User: The target is a tRNA methyltransferase from Bacillales.

Target sequence: MKIFENIINHKVSTITTEELLKYAKQFQISINQTQAKQIANYLRGKQVNIFQDSERSKIIKEIAKIAGPDTAREVNKLFMQFTK

Starting nanobody, numbered sequentially: EVQLQASGGGLVQAGGSLRLSCAASGRTFFSLTSAWFRQAPGKEREFVTAIDDSGRTISYTDSVKGRFTISRDNAKNTVYLEMNSLKPEDTAVYYCATFQLDPDDEDNNVKAKIYWGQGTQVTVSS

Predicted starting complex, target first:
Amino acid sequence: MKIFENIINHKVSTITTEELLKYAKQFQISINQTQAKQIANYLRGKQVNIFQDSERSKIIKEIAKIAGPDTAREVNKLFMQFTK
Amino acid sequence: EVQLQASGGGLVQAGGSLRLSCAASGRTFFSLTSAWFRQAPGKEREFVTAIDDSGRTISYTDSVKGRFTISRDNAKNTVYLEMNSLKPEDTAVYYCATFQLDPDDEDNNVKAKIYWGQGTQVTVSS
């Protein structure tokens, strides 16, 4: 599992606006282009570990600021699947 | 739900090349990452390489960098491993794996699962 964690963390830290919009559509999460760009800019280069609760919580709080608490809750549900 | 078929193994001389394929069939929702692992006799299964769904994020273990290339063809649901400059220490059963988010039947959730192929034997003679 650690190998997949490293790949997922790297993907998150380099995620593009287009990928964010694609995943939002796939998982029926409400994010528009402006919000996706803001989220991608926040994540880019941060070397986050979404498998660590404190780091994940910071990301979710920022997503809530950008796209609202309902969107943040849905993203958190996806992230929590990776930690199981 | 998902079945992975690894193929393309065989016997080659050192310095030779092989191309492995991993074809996915069955019902998939979202394949996030596909990977190759290998297991030599008497050793633990070890990571070789991985590629994400977009093909943009690729990782290799150090011992294969510059010799192995992972790629994918999403239209065929197939992941490839091009192995060049093979060495006897590359001898192993090669397994493909995919890390997926599958639908959960309740509450519109998804769940993460790892699917494994049966493996294909690669033997590199000196």

Advisor: All structures and binding effects here are computed rather than measured, so they could be mistaken.

User: What's the binding verdict on L32->Y with D53->I in the nanobody?

Advisor: Unfavorable: much weaker predicted binding. In CDR1, L32 rests against target I8 and F82. In CDR2, D53 forms salt bridges with target K11 and K22 and a hydrogen bond with Y23. The mutant has no reliable pose. Isoleucine cannot make those polar bonds and tyrosine may crowd its site, but either edit could be responsible. The starting design stays.

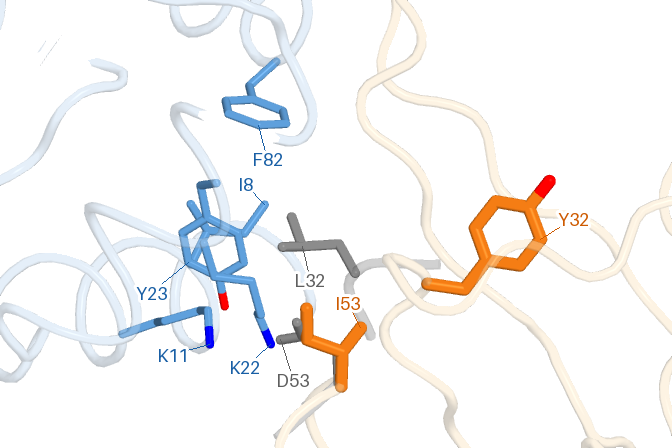
D53->I and L32->Y overlaid on the earlier pose, with old side chains gray, new ones orange, and target I8, K11, K22, Y23 and F82 blue. Dashes in these pictures mark polar contacts in a single prediction; the discussion ignores those that don't recur across predictions.

User: Comment on whether N109->M favours or disfavours binding.

Advisor: It does neither in the prediction. N109 in CDR3 only grazes target K77. Methionine reaches target Q81 instead, and binder R56 picks up target T16, but these additions seem to count for little. The edit is dropped.

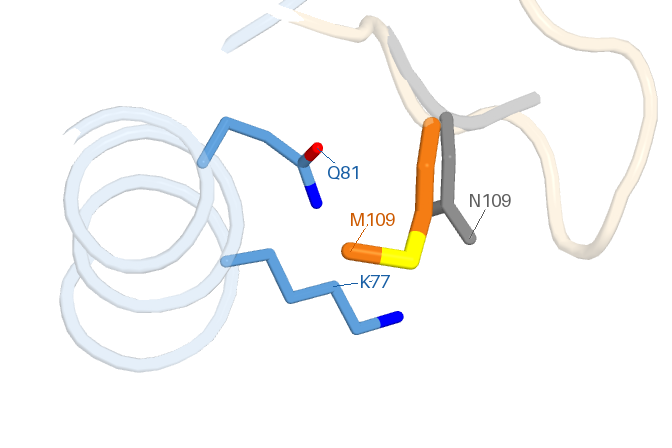
N109->M with target K77 and Q81.

User: Tell me if F29->Y with A112->V compromises binding.

Advisor: Yes, predicted binding is severely compromised. F29 in CDR1 brushes target Q26 and F27, while A112 in CDR3 brushes target Q81. Both grow larger, and the mutant cannot be placed with confidence. Such light contacts don't explain so large a loss, and neither edit is kept.

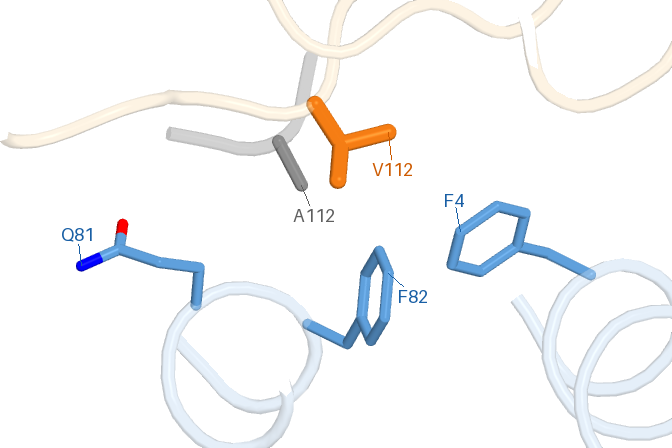
A112->V with target F4, Q81 and F82.

User: Classify the effect of R56->V with I114->L on affinity: enhancing, neutral, or detrimental?

Advisor: Detrimental, as modelled, with no dependable pose. R56 in CDR2 hydrogen-bonds to target T14 and forms a salt bridge with E19, neither of which a valine side chain can do. I114 in CDR3 lies against target M1 and F4. Losing arginine seems the harsher change, though the pair isn't separated. Both are discarded.

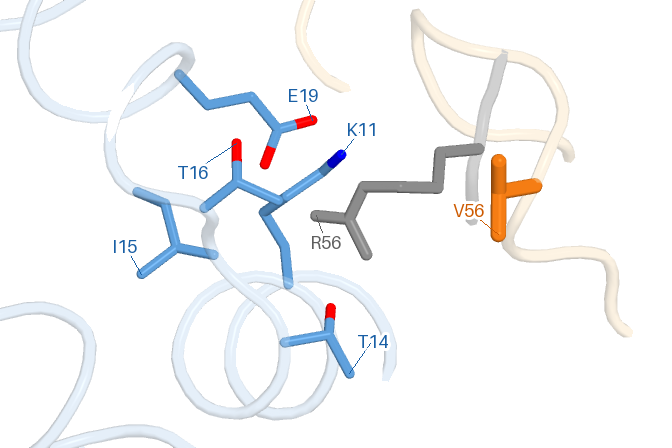
R56->V with target K11, T14, I15, T16 and E19.

User: Does T33->A reduce how well the binder holds onto the target?

Advisor: No, the predicted hold becomes firmer. T33 in CDR1 meets target F4 and I7, while alanine meets only F4. Nearby, binder T57 gains target I7 and binder A97 gains F4, although binder F37 loses F4. A smaller, nonpolar side chain may let this hydrophobic patch settle closer. This mutant becomes the best design so far.

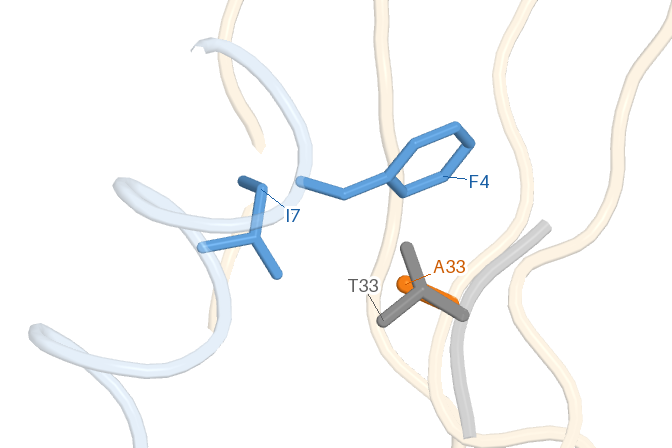
T33->A with target F4 and I7.

User: Should I58->T with F99->E go into the affinity-maturation round?

Advisor: Yes; the pair is predicted to boost binding, and both edits carry forward. In CDR2, position 58 goes from no lasting contact to grazing target I7. In CDR3, F99 touches target F4, I8 and F82, whereas glutamate retains only F4. Binder N109 gains a hydrogen bond to target K77, and framework W116 replaces F47 against target I3. These shifts don't clearly explain the gain, and neither edit can take sole credit.

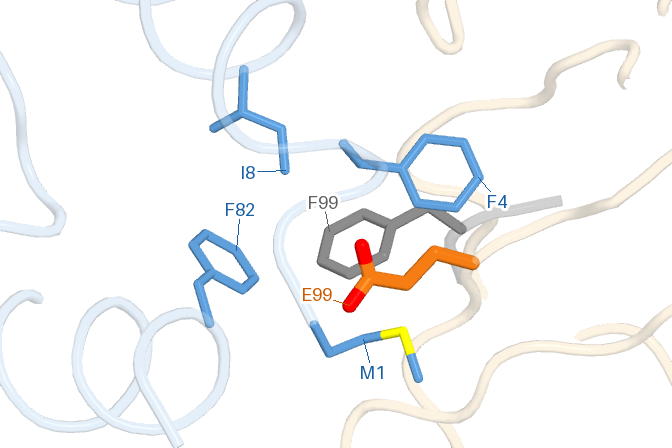
F99->E with target M1, F4, I8 and F82.

User: What's the binding verdict on T57->I?

Advisor: Favorable: stronger predicted binding. T57 in CDR2 sits against target I7 and H10. Isoleucine keeps both and extends to K11, probably helped by its larger nonpolar surface. Binder D52 also gains target I7, while binder N109 loses its bond to K77. The edit joins the best design so far.

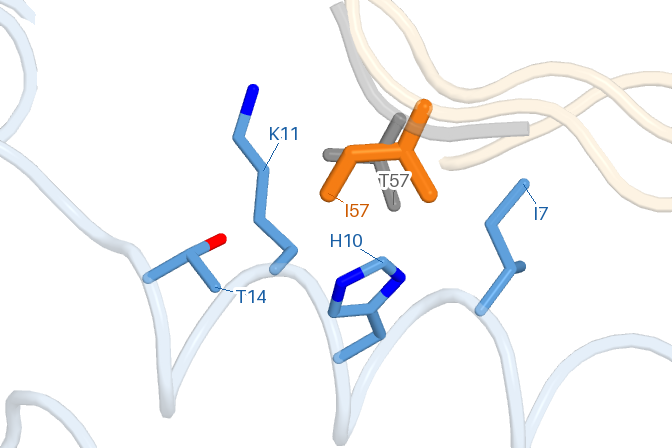
T57->I with target I7, H10, K11 and T14.

User: Does A97->I with E99->L favour or disfavour binding?

Advisor: Neither, by prediction. Both sit in CDR3. A97 just reaches target F4, whereas isoleucine leans on I3 and F4. Leucine at 99 adds target M1 and F82 to glutamate's F4 contact. Extra hydrophobic contact here brings no evident benefit, so A97 and E99 stay.

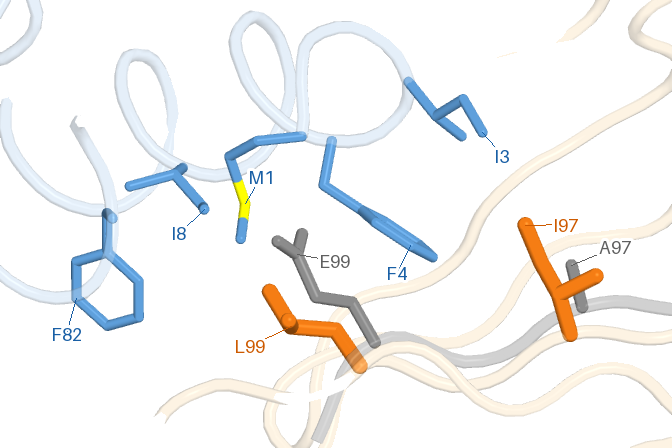
E99->L and A97->I with target M1, I3, F4, I8 and F82.

User: Tell me if S34->P compromises binding.

Advisor: Yes, heavily, according to the prediction. S34 in CDR1 only skims target F4, and proline makes no lasting contact. That small loss hardly explains the result. More likely, proline's rigid ring and missing backbone NH disturb binder A33 and A35 on either side, which both face F4. Serine stays.

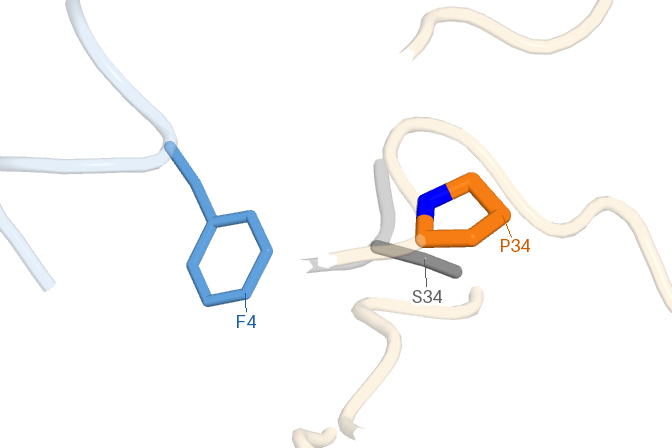
S34->P with target F4.

User: Is A35->P with R56->S enhancing, neutral, or detrimental?

Advisor: Strongly detrimental to predicted affinity. Proline at 35 still touches target F4, but serine at 56 gives up arginine's hydrogen bond to target T14 and salt bridge to E19. Binder D52 and I57 also lose target I7. This suggests CDR2 loosens, although proline could contribute by straining the backbone. Neither edit is kept.

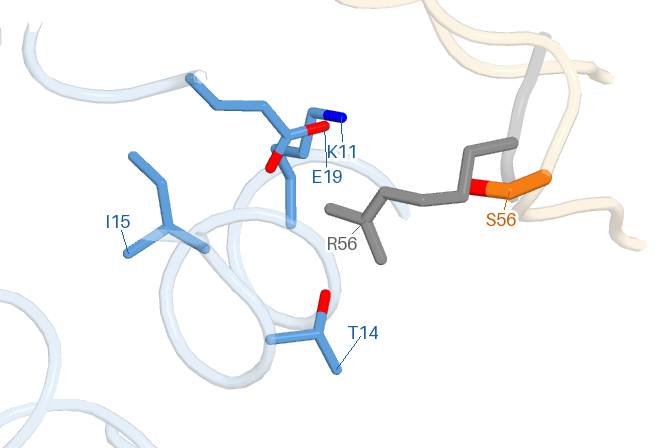
R56->S with target K11, T14, I15 and E19.

User: Do D53->L, E99->D and I114->P together reduce the binder's hold?

Advisor: Yes, the predicted hold is greatly reduced, and no trustworthy pose emerges. Leucine cannot reproduce D53's salt bridge to target K11 or hydrogen bond to Y23. E99 and I114 both touch target F4, and shortening one while making the other proline may disrupt CDR3. The blame can't be divided, and all are dropped.

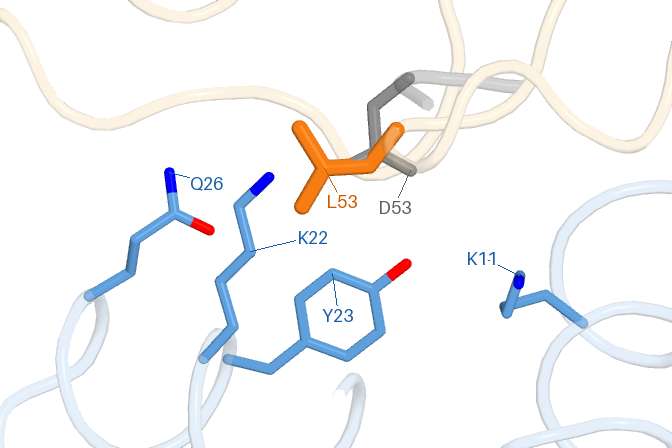
D53->L with target K11, K22, Y23 and Q26.

User: Should F30->V, A35->K and I51->V go forward together?

Advisor: No; they are predicted to undermine binding badly, leaving the pose uncertain. F30 in CDR1 nestles against target Y23 and F27, A35 meets target F4, and I51 in CDR2 grazes target I7. Removing an aromatic ring or pushing a long, charged lysine toward F4 could each be costly.

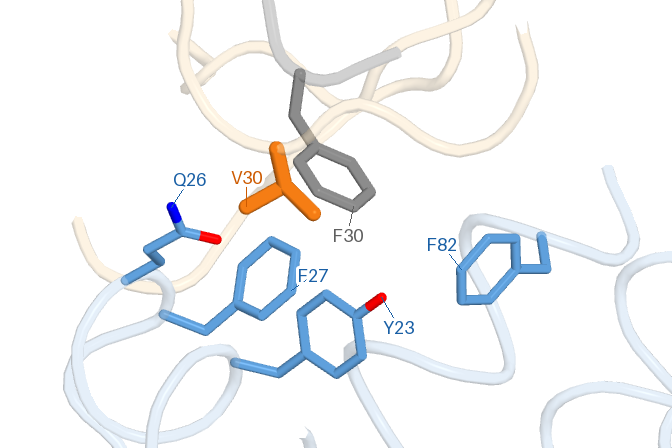
F30->V with target Y23, Q26, F27 and F82.

User: What's the verdict on F30->I alone?

Advisor: Unfavorable: weaker predicted binding. Isoleucine keeps target F27 but loses Y23. Phenylalanine's broad, flat ring appears to span these aromatic residues better than a branched side chain, so F30 stays.

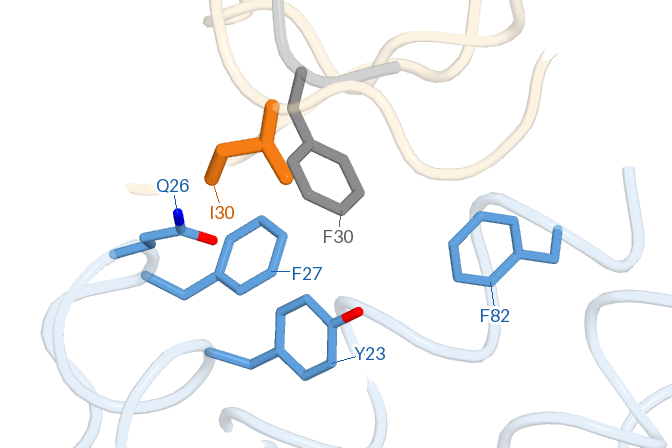
F30->I with target Y23, Q26, F27 and F82.

User: Comment on whether F30->W, L32->T and S34->G together favour binding.

Advisor: They disfavour it in the prediction and are not kept. The CDR1 contacts persist: tryptophan meets target Y23 and F27, threonine meets F82, and glycine skims F4. Contacts therefore don't explain the decline. A bulkier ring, a more polar residue at 32 or a looser backbone might each contribute.

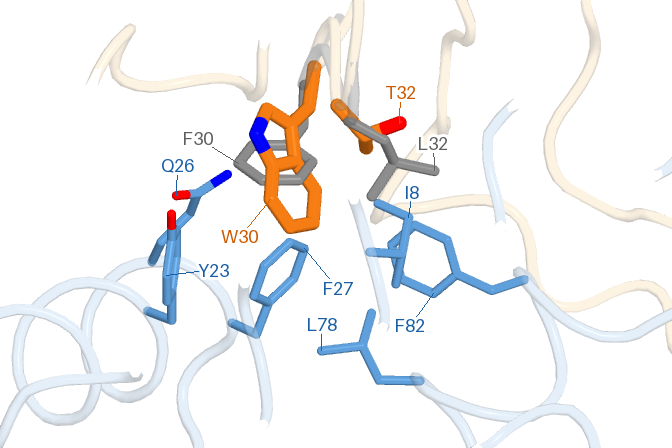
F30->W and L32->T with target I8, Y23, Q26, F27, L78 and F82.

User: Tell me if L32->I, P103->R and V110->F together compromise binding.

Advisor: They don't; they are predicted to strengthen it. Isoleucine at 32 adds target I8 to leucine's F82 contact. In CDR3, V110 only brushes target Q81, whereas phenylalanine settles against F27 and L78. Position 103 has no lasting contact either way. Fuller hydrophobic packing is a plausible cause, though no edit is isolated. All three join the best design so far.

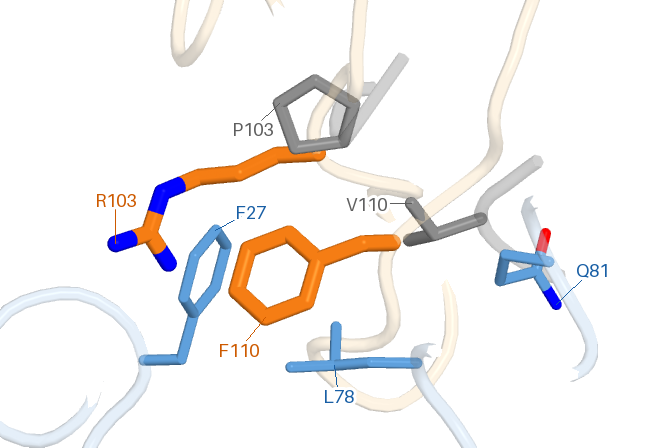
V110->F and P103->R with target F27, L78 and Q81.

User: Classify I114->D: enhancing, neutral, or detrimental?

Advisor: Detrimental to computed affinity. I114 lies against target I3 and F4, while aspartate touches only M1. Losing that hydrophobic contact probably accounts for the decline, and isoleucine stays.

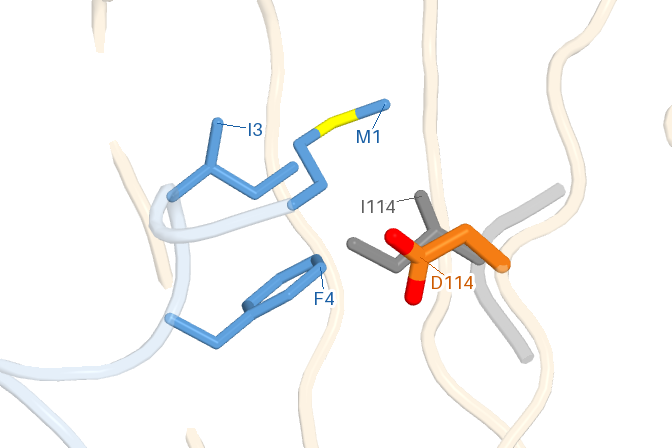
I114->D with target M1, I3 and F4.

User: Does K111->V reduce the binder's hold?

Advisor: No, the predicted hold is essentially unaffected. Lysine and valine at this CDR3 position both merely graze target Q81, so the side chain seems to matter little. The edit is not adopted.

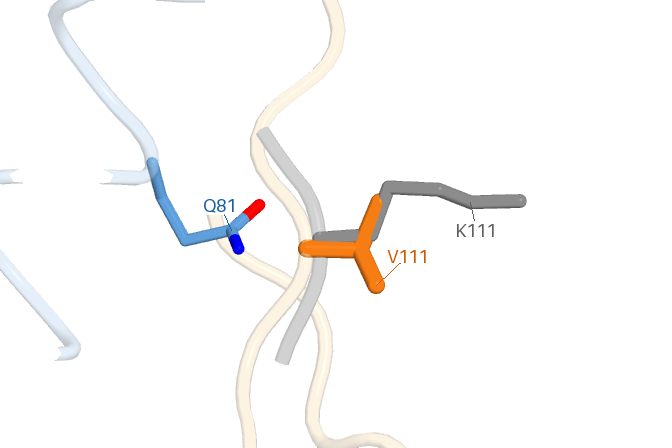
K111->V with target Q81.

User: Should S34->N, D52->S and R56->K go into the maturation round?

Advisor: No; together they are predicted to undermine binding severely. Asparagine at 34 loses serine's faint touch on target F4. Serine at 52 gives up aspartate's salt bridge to target K11. Lysine at 56 keeps the charge but loses arginine's bonds to target T14 and E19. Binder D53 also loses target Y23, suggesting that CDR2's polar network unravels, though no single edit can be blamed.

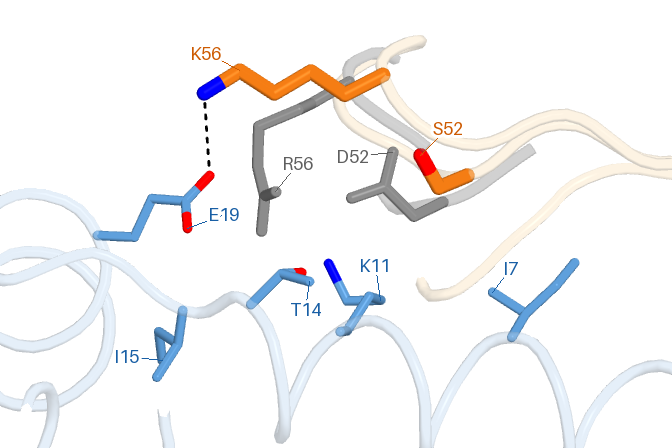
R56->K and D52->S with target I7, K11, T14, I15 and E19.

User: What's the binding verdict on Q100->A with I114->D?

Advisor: Indifferent: no real predicted change from the best design so far. Position 100 in CDR3 has no lasting contact before or after. Aspartate at 114 loses target I3 but this time retains F4 alongside M1. Binder CDR1 gains contacts with target I7, K11 and F82, while CDR2 loses I7. Since I114->D alone fares worse, Q100->A seems to compensate indirectly, perhaps by shifting the loop. Neither is kept.

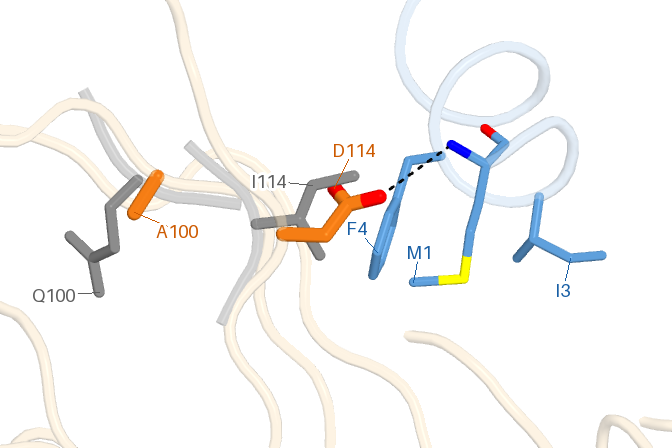
I114->D and Q100->A with target M1, I3 and F4.

User: Which design is best overall?

Advisor: The one carrying L32->I, T33->A, T57->I, I58->T, F99->E, P103->R and V110->F. It is predicted to bind far better than the start, with a confidently modelled interface.

Final sequence: EVQLQASGGGLVQAGGSLRLSCAASGRTFFSIASAWFRQAPGKEREFVTAIDDSGRITSYTDSVKGRFTISRDNAKNTVYLEMNSLKPEDTAVYYCATEQLDRDDEDNNFKAKIYWGQGTQVTVSS

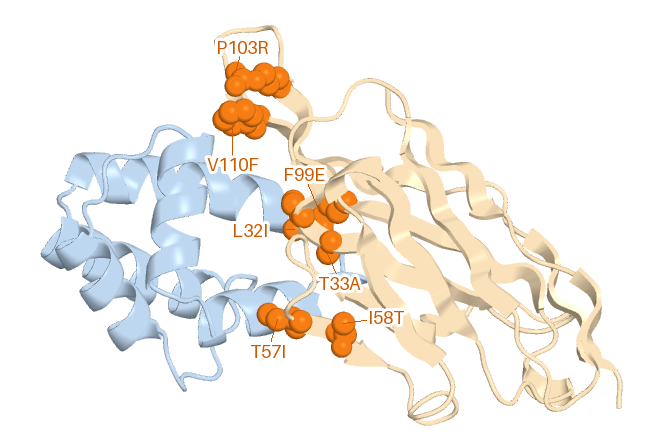
The final complex, with the target pale blue, the binder pale orange, and side chains that differ from the start as orange spheres.

User: What does this target want from a binder?

Advisor: The predictions favor hydrophobic coverage beside an intact polar network. Around target I3 and F4, they favor small binder residues A33 and A35, with nonpolar I114 and framework F37 and W116 alongside. Binder I57 suits target I7, H10 and K11. Target Y23 and F27 favor the aromatic ring of binder F30, while binder I32, L101 and F110 together cover target I8, F27, L78 and F82.

On the polar side, the favored designs keep binder D52 and D53 paired with target K11, D53 bonded to Y23, and binder R56 bonded to target T14 and E19. Every mutant replacing one of these fares worse, though always with other edits present.

The predictions argue against proline at binder position 34, isoleucine at 30, and aspartate at 114 on its own. Extra contact is not always useful: the hydrophobic substitutions at 109, and at 97 with 99, bring no predicted gain.